Interviewer: The starting design is an antibody Fv against a cadherin domain of human protocadherin beta-9.

Target: YETQAPENSPVGSLIVKVSAGDADSGVNAEVSYSFFDASEDILTTFQINPFSGEIFLRELLDYELVNSYKINIQAMDGGGLSARCTVLIKVLDSNDNPPEL

Starting Fv: VH: QVQLVQSGAEVKKPGASVKVSCKGSGYNFTLHFLHWVRQAPGQRLEWIGEINPYSGSTRYNQKFKGRVTLTVDISASTAYMELSSLRSEDTAVYYCARVNQPTFTLDIWGQGTLVTVSS VL: DVVMTQSPLSLPVTPGEPASISCRSSQSELDSNYFTILNWYLQKPGQSPQLLIYGVSYRASGVPDRFSGSGSGTDFTLKISRVEAEDVGVYYCMQLSILSATFGQGTKVEIK

The two are predicted to dock like this:
């Protein structure tokens, strides 16, 4: 997964949704989403909904400090099997406007 | 074990300030946001705000903005809530609670701190 | 702002009987794009709240299977299949979001 987020994105914004691609028969297993092997910066900047796989912003972004994030996601079913993916989030510089009063 | 231990009960006069502490143990203090919640006698639980112990950033319930300040001392694994300009309706038990990041739940609560505001 | 409304506010029960508590969230266009997680808490007399149910229907660690949660959209239910004396206290539904937390009024469950 690759996506972009402007540095002025508000806290609580939906950044991206991941899906395990689990081919359920429709009513069987639910998966739980989590970060794995993640830095403290990632764990406190982003929040994943463990039920939907939606990743939300928890802290304001700053292009000058960090301009990209590499986030490892796992989805685990009720049987303990897991699927993993990586999300690359590019922070977009939004400072092309003149200062306002 | 994972636990949050709060400072003891306080009695204050109107117009004073109170500072309640919340010490975390048994877990990595900087990885889990802390929330503050209060409960006036016979009333529902009421959210006060949250703090990110990693960055120090805060978010407050608009009702308390301007009167509440949340801080942390990372080296002591301790969070603080300071409420100023106290009124009689601020009499409540004040709780800290930890967000369990993987489940996004308030899974561990402090024992509560009774703050009584009386003239 | 999200408002959580519980019903009933007082629930006297006979031990061994079932109990059901409903919780309704208000609709707010401000929350349409933020995730929220619905949880249930029990506050026993003289204690801090303790997590019972998270994510609508998942029991927290150590919670007996007589507790179950269900619902979707704006309407949610906590059920106790057979009430025991240790289940007395105030039950709260709560909606946790990235921006805030909102609690219902509480439902006081007591033995009659």
């Amino acid at each position: 997964y690759e996506t972009q987020a402007p540095e002025n994105s508000p806290v609580g914004s939906l950044i991206v949704k991941v899906s395990a691609g689990d081919a359920d028969s429709g009513v069987n297993a639910e998966v739980s989403y989590s970060f794995f092997d993640a830095s403290e910066d990632i764990l406190t900047t982003f929040q994943i909904n463990p039920f939907s796989g939606e990743i939300f912003l928890r802290e304001l972004l700053d292009y000058e400090l960090v301009n990209s994030y590499k986030i490892n996601i796992q989805a685990m079913d009720g049987g303990g099997l897991s699927a993993r993916c990586t999300v690359l989030i590019k922070v977009l510089d939004s400072n092309d406007n003149p200062p306002e009063l | 074990q994972v636990q949050l231990v709060q400072s003891g009960a306080e009695v204050k006069k109107p117009g004073a300030s109170v500072k309640v502490s919340c010490k975390g143990s048994g877990y990595n203090f900087t990885l889990h946001f802390l929330h503050w919640v209060r409960q006036a006698p016979g009333q529902r639980l009421e959210w006060i705000g949250e703090i990110n112990p990693y960055s120090g950033s805060t978010r407050y319930n608009q009702k308390f903005k301007g009167r509440v300040t949340l801080t942390v001392d990372i080296s002591a694994s301790t969070a603080y809530m300071e409420l100023s300009s106290l009124r009689s309706e601020d009499t409540a038990v004040y709780y800290c609670a930890r967000v369990n990041q993987p489940t996004f739940t308030l899974d561990i609560w402090g024992q509560g701190t009774l703050v009584t505001v009386s003239s | 702002d999200v408002v959580m409304t519980q019903s009933p506010l007082s629930l006297p029960v006979t031990p061994g009987e079932p109990a059901s508590i409903s919780c309704r969230s208000s609709q707010s266009e401000l929350d349409s794009n933020y995730f929220t997680i619905l949880n249930w808490y029990l506050q026993k007399p003289g204690q801090s709240p303790q997590l019972l149910i998270y994510g609508v229907s998942y029991r927290a660690s150590g919670v007996p299977d007589r507790f179950s949660g269900s619902g979707s959209g704006t309407d949610f239910t906590l059920k106790i299949s057979r009430v025991e004396a240790e289940d007395v206290g105030v039950y709260y539904c709560m909606q946790l979001s990235i921006l805030s937390a909102t609690f219902g009024q509480g439902t006081k469950v007591e033995i009659k």

How does it sit?

Designer: Every structure and binding outcome here is computed, not measured. Numbering is sequential along each chain; HC and LC mark the binder's heavy and light chains, and unmarked residues are the target's. The HC loops meet acidic Glu40, Asp41 and Glu59, while HC Glu50 forms a salt bridge with Arg58. The LC covers Val11, Gly12, Phe51 and Phe56.

Interviewer: HC Ser55, in CDR-H2, hydrogen-bonds to Glu59. What does HC Ser55→Arg do?

Designer: It is predicted to strengthen binding and becomes the incumbent, our running best. Arginine forms a salt bridge with Asp41, lies against Glu59, and hydrogen-bonds to Thr45 and the Leu60 backbone. Its reach and positive charge probably suit this acidic patch.

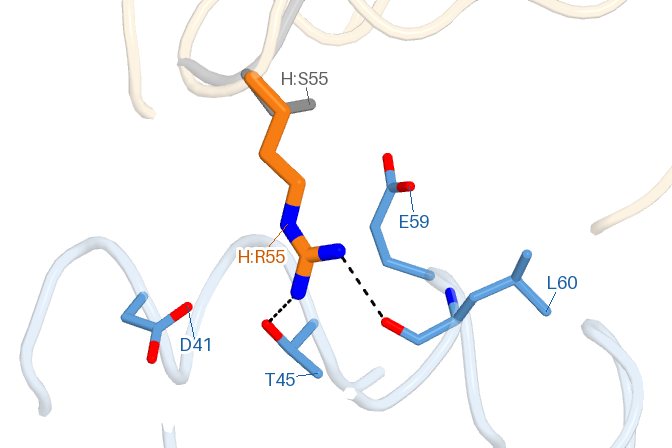
HC Ser55→Arg, old side chain gray and new orange, with target Asp41, Thr45, Glu59 and Leu60 in blue. In every panel, a dashed line is a polar contact in that particular model; some don't hold up in repeat predictions, and the text doesn't count them.

Interviewer: HC Thr30 hydrogen-bonds to Glu40, HC Asn52 to Glu59, and HC Pro102 grazes Pro50. What about HC Thr30→His, Asn52→His and Pro102→Tyr?

Designer: That ranks lower. The histidines still meet those glutamates and the tyrosine reaches Leu43, but contacts elsewhere vanish, including the HC Glu50 salt bridge. The larger rings may displace their neighbors.

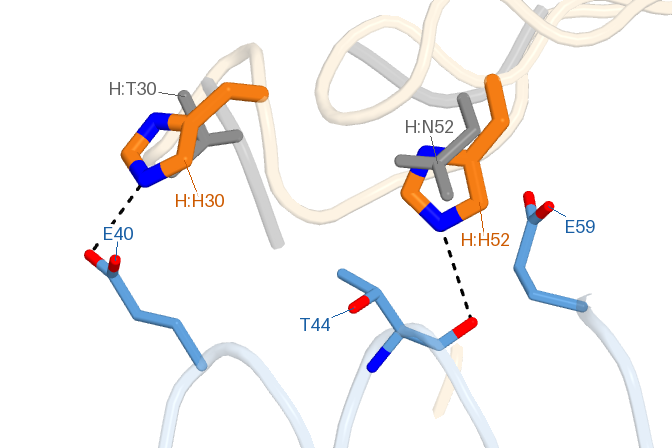
HC Asn52→His and Thr30→His with Glu40, Thr44 and Glu59.

Interviewer: HC Phe33 contacts Thr44, Arg58 and Glu59, the HC Gln101 backbone bonds to Gln47, and LC Asn33 brushes Leu14. And HC Phe33→Tyr, HC Gln101→Val and LC Asn33→Lys?

Designer: Predicted binding is reduced. Tyrosine adds hydrogen bonds to Glu59 and the Thr44 backbone, valine keeps the backbone bond, and lysine skims Phe56. These contacts don't explain the loss.

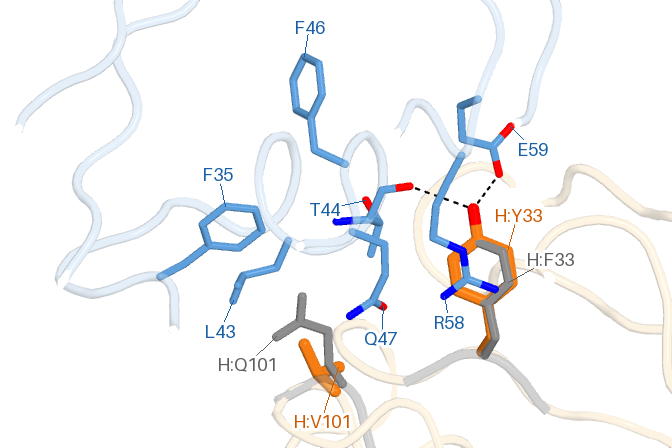
HC Phe33→Tyr and Gln101→Val with Thr44, Gln47, Arg58 and Glu59.

Interviewer: In CDR-L1, LC Phe35 rests against Gln47, Asn49 and Phe56. How does LC Phe35→Leu fare?

Designer: Predicted binding is essentially unchanged, so the incumbent stays. Leucine covers the same residues, suggesting the ring is dispensable.

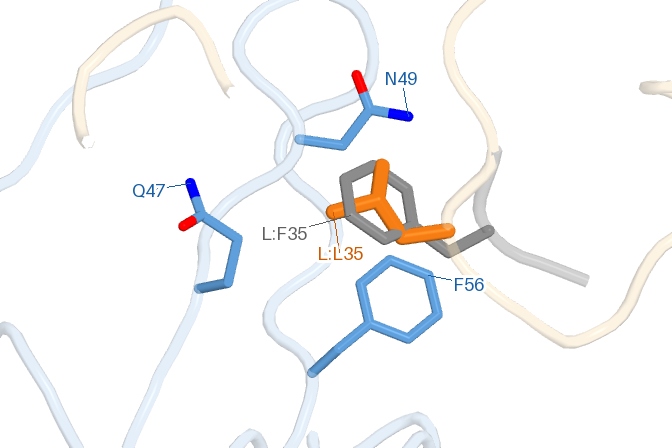
LC Phe35→Leu with Gln47, Asn49 and Phe56.

Interviewer: And HC Gln101→Asp, where the CDR-H3 backbone bonds to Gln47?

Designer: It ranks about level and isn't kept. Aspartate retains that bond and pairs with Arg58, but HC Glu50 loses its own salt bridge there, plausibly an even trade.

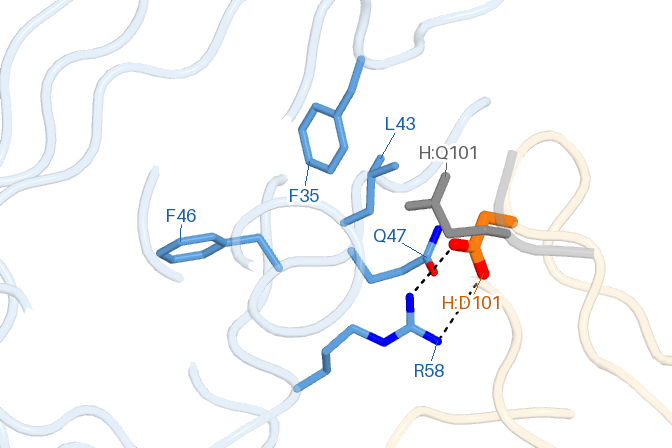
HC Gln101→Asp with Gln47 and Arg58.

Interviewer: LC Ile98 contacts Gly12, Phe56 and Arg58, and LC Leu99 meets Val11. Suppose LC Ile98→Ala and Leu99→Phe join HC Gln101→Val, beside Gln47?

Designer: The calculation disfavors that. Valine meets Leu43 but loses the Gln47 bond, and both new CDR-L3 residues make only faint contact. A looser fit there may outweigh contacts gained elsewhere.

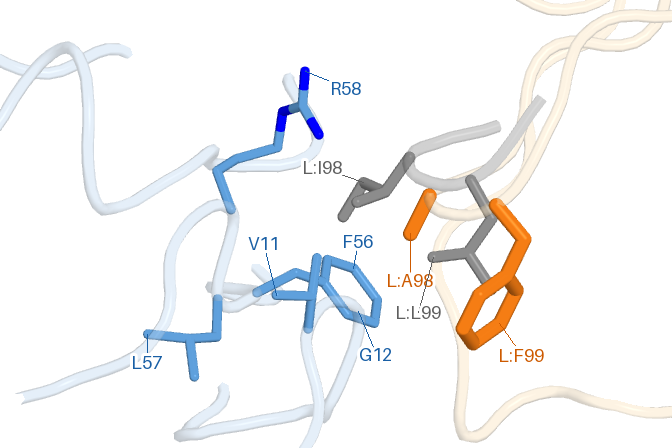
LC Ile98→Ala and Leu99→Phe with Val11, Gly12 and Phe56.

Interviewer: HC Asn28 grazes Glu40, HC Ser57 hydrogen-bonds to Glu59, and HC Phe104 leans on Gln47. What of HC Asn28→Tyr, Ser57→Arg and Phe104→Ile?

Designer: Predicted binding is greatly reduced. Tyrosine finds no stable partner, isoleucine stays on Gln47, and arginine touches Leu60 and pairs with Glu59. The HC Glu50 salt bridge and some packing disappear. Another arginine near HC Arg55 might crowd the patch, but no mutation is isolated.

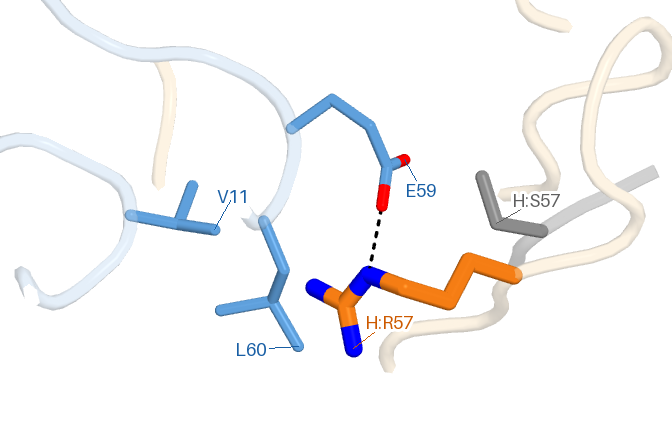
HC Ser57→Arg with Val11, Glu59 and Leu60.

Interviewer: HC Leu31 contacts Glu40 and Leu43, and LC Tyr58 contacts Phe51. What happens with HC Leu31→Ile and LC Tyr58→His, plus LC Phe35→Leu over Gln47, Asn49 and Phe56?

Designer: The set ranks higher and becomes the incumbent. All three keep their partners. HC Gln101 gains packing against Leu43 and a hydrogen bond to its backbone, while HC Thr30 trades its Glu40 bond for packing. A subtle reseating may help; the LC leucine alone made little difference.

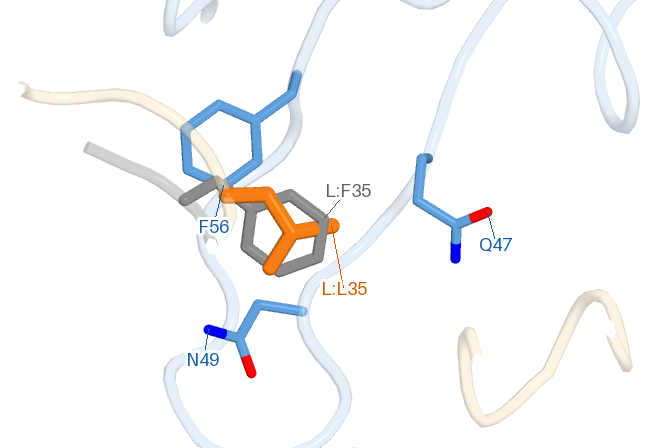
LC Phe35→Leu with Gln47, Asn49 and Phe56.

Interviewer: With HC Thr30 now resting on Glu40, what does HC Thr30→Ala do?

Designer: The ranking hardly moves, and threonine stays. Alanine only brushes Glu40 and Thr44, so the threonine contact probably contributes little.

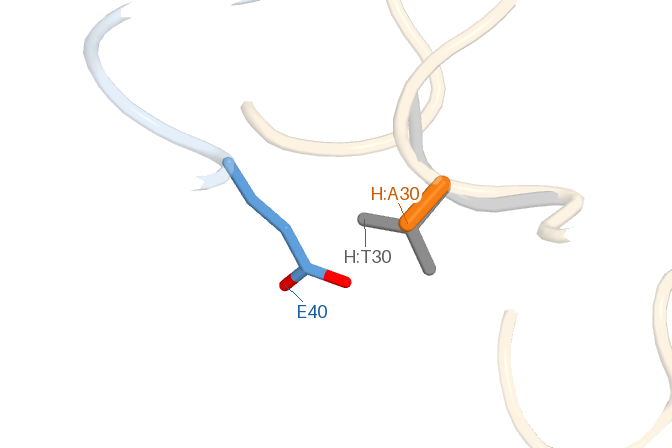
HC Thr30→Ala with Glu40.

Interviewer: HC Tyr54 covers Glu40, Asp41 and Thr44, HC Ser57 bonds to Glu59, and HC Gln101 to Leu43 and Gln47. How about HC Tyr54→His, Ser57→Thr and Gln101→Asp?

Designer: This trial roughly ties the incumbent, which stands. Histidine loses Asp41, threonine adds packing against Glu59, and aspartate gives up Leu43 while taking Arg58 from HC Glu50. Gains and losses may cancel.

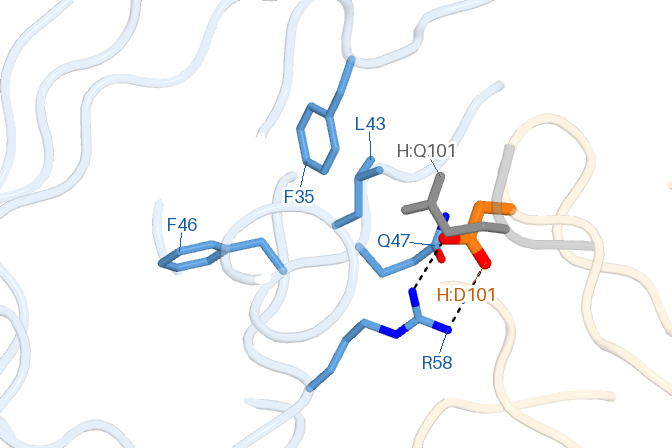
HC Gln101→Asp with Leu43, Gln47 and Arg58.

Interviewer: And HC Tyr54→His alone, against that helical stretch?

Designer: The calculation has no real preference, so tyrosine remains. Histidine here covers Glu40, Asp41 and Thr44, suggesting either ring serves.

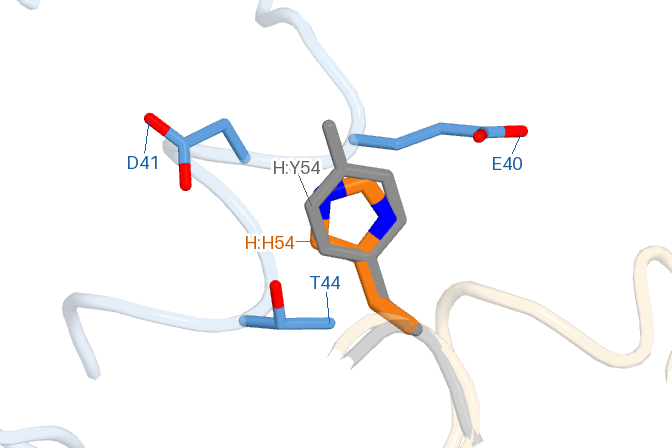
HC Tyr54→His with Glu40, Asp41 and Thr44.

Interviewer: Take HC Ser57→Thr at Glu59, HC Gln101→Asp at Leu43 and Gln47, and HC Pro102→Asp, where proline grazes Pro50. What follows?

Designer: Predicted binding is improved, and all three enter the incumbent. Threonine both bonds to and presses against Glu59. HC Asp101 replaces HC Glu50 as Arg58's partner, and HC Asp102 lightly contacts Ser32, Tyr33, Ser34 and Pro50. The earlier ties hint that HC Asp102 matters, perhaps only in combination, but its faint contacts don't explain why.

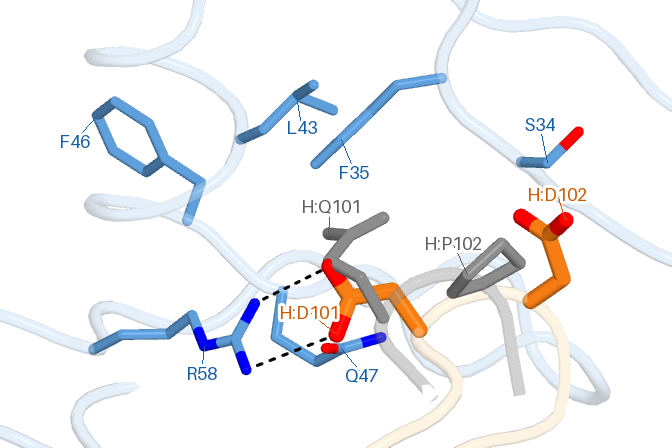
HC Gln101→Asp and Pro102→Asp with Ser34, Gln47 and Arg58.

Interviewer: HC Asn28 and HC Thr30 now skim Glu40, while LC Ile98 sits on Gly12 and Phe56. What about HC Asn28→Met, HC Thr30→Leu and LC Ile98→His?

Designer: Together they are predicted to weaken binding. The HC replacements offer little contact, histidine shifts to Gln47 and Arg58, and LC Leu99 loses Val11. Disturbed nonpolar packing is a plausible cause.

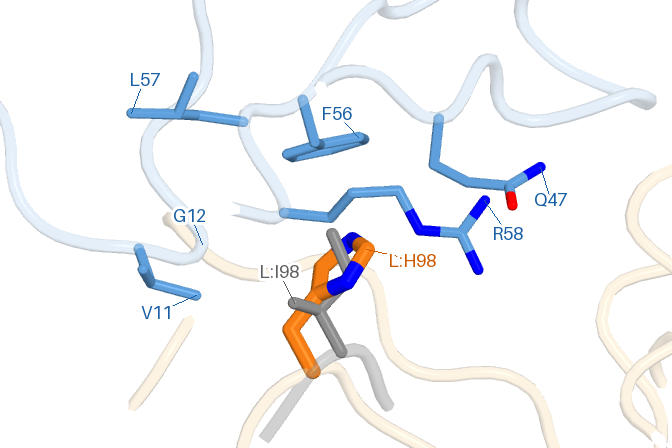
LC Ile98→His with Gly12, Gln47, Phe56 and Arg58.

Interviewer: LC Ile37 lies against Phe51. And LC Ile37→Arg?

Designer: It ranks lower, although arginine still reaches Phe51. A compact hydrophobic side chain probably suits that ring better than a charge that must shed water.

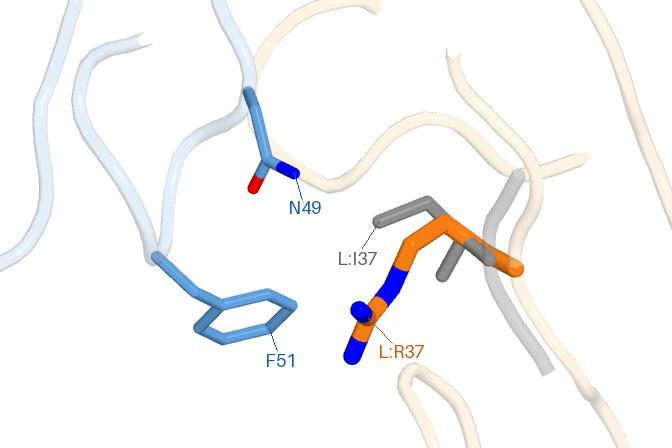
LC Ile37→Arg with Asn49 and Phe51.

Interviewer: Framework residue LC Tyr54 also meets Phe51, which LC Gly55 grazes. How do LC Tyr54→Asp and Gly55→Arg fare with LC Ile98→Val, at Gly12 and Phe56?

Designer: They are disfavored by the calculation. Arginine hydrogen-bonds to Ser32 and contacts Pro50 and Phe51, but the aspartate and LC His58 lose Phe51, and valine makes only glancing contact. The lost packing likely outweighs the gains.

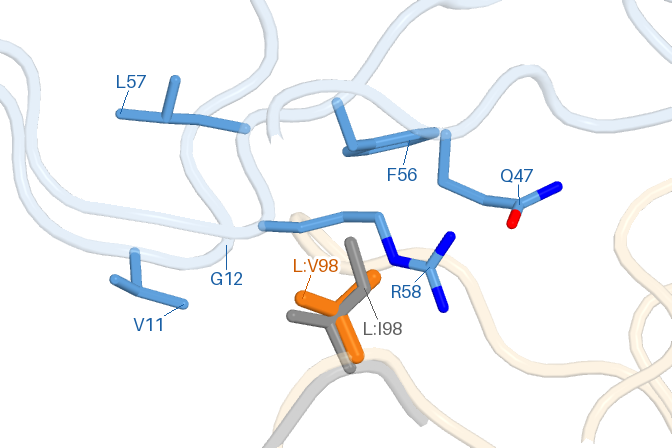
LC Ile98→Val with Val11, Gly12, Phe56 and Arg58.

Interviewer: HC Thr57 bonds to Glu59, HC Phe104 meets Gln47, and LC Gly55 brushes Phe51. What of HC Thr57→Gly, HC Phe104→Tyr and LC Gly55→Ala?

Designer: Predicted binding is reduced. Tyrosine keeps Gln47 and alanine settles against Phe51, but glycine drops the Glu59 bond, and HC Phe33 and HC Asn52 lose their packing there. Loosening around Glu59 may be responsible.

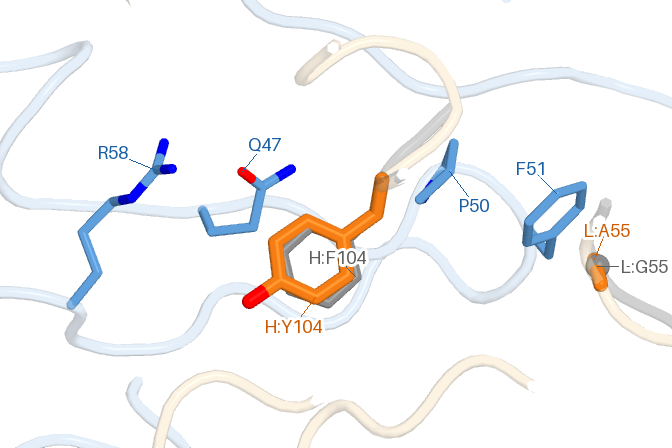
HC Phe104→Tyr and LC Gly55→Ala with Gln47 and Phe51.

Interviewer: Which design is best overall?

Designer: The one carrying HC Leu31→Ile, Ser55→Arg, Ser57→Thr, Gln101→Asp and Pro102→Asp, with LC Phe35→Leu and Tyr58→His. It ranks far higher than the start, and its interface is confidently predicted.

Final Fv: VH: QVQLVQSGAEVKKPGASVKVSCKGSGYNFTIHFLHWVRQAPGQRLEWIGEINPYRGTTRYNQKFKGRVTLTVDISASTAYMELSSLRSEDTAVYYCARVNDDTFTLDIWGQGTLVTVSS VL: DVVMTQSPLSLPVTPGEPASISCRSSQSELDSNYLTILNWYLQKPGQSPQLLIYGVSHRASGVPDRFSGSGSGTDFTLKISRVEAEDVGVYYCMQLSILSATFGQGTKVEIK

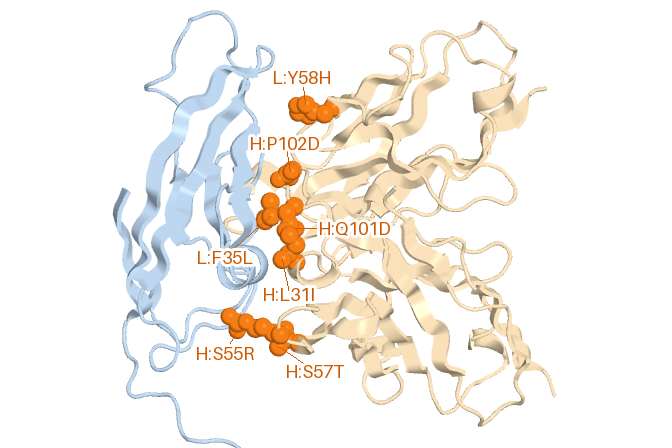
The final complex, target pale blue and binder pale orange, with mutated side chains as orange spheres.

Interviewer: So what does this target want from a binder?

Designer: The predictions most clearly favor a long, positive side chain at HC 55, reaching Asp41. They also favor surrounding Glu59 with HC Phe33 and small hydrogen-bonding residues at HC 52 and 57. Arg58 takes an acidic partner, though adding another merely swaps the salt bridge; the aspartates at HC 101 and 102 are favored as part of a set.

On the LC, the predictions favor nonpolar packing: LC Ile37 and LC Tyr54 on Phe51, LC Ile98 on Gly12 and Phe56, and LC Leu99 on Val11. HC 30, HC 54 and LC 35 tolerate the smaller residues tried.

They argue against arginine at LC 37. Less certainly, since those mutations come in groups, they also argue against replacing LC Ile98 or LC Tyr54, enlarging HC Asn52, or placing arginine or glycine at HC 57.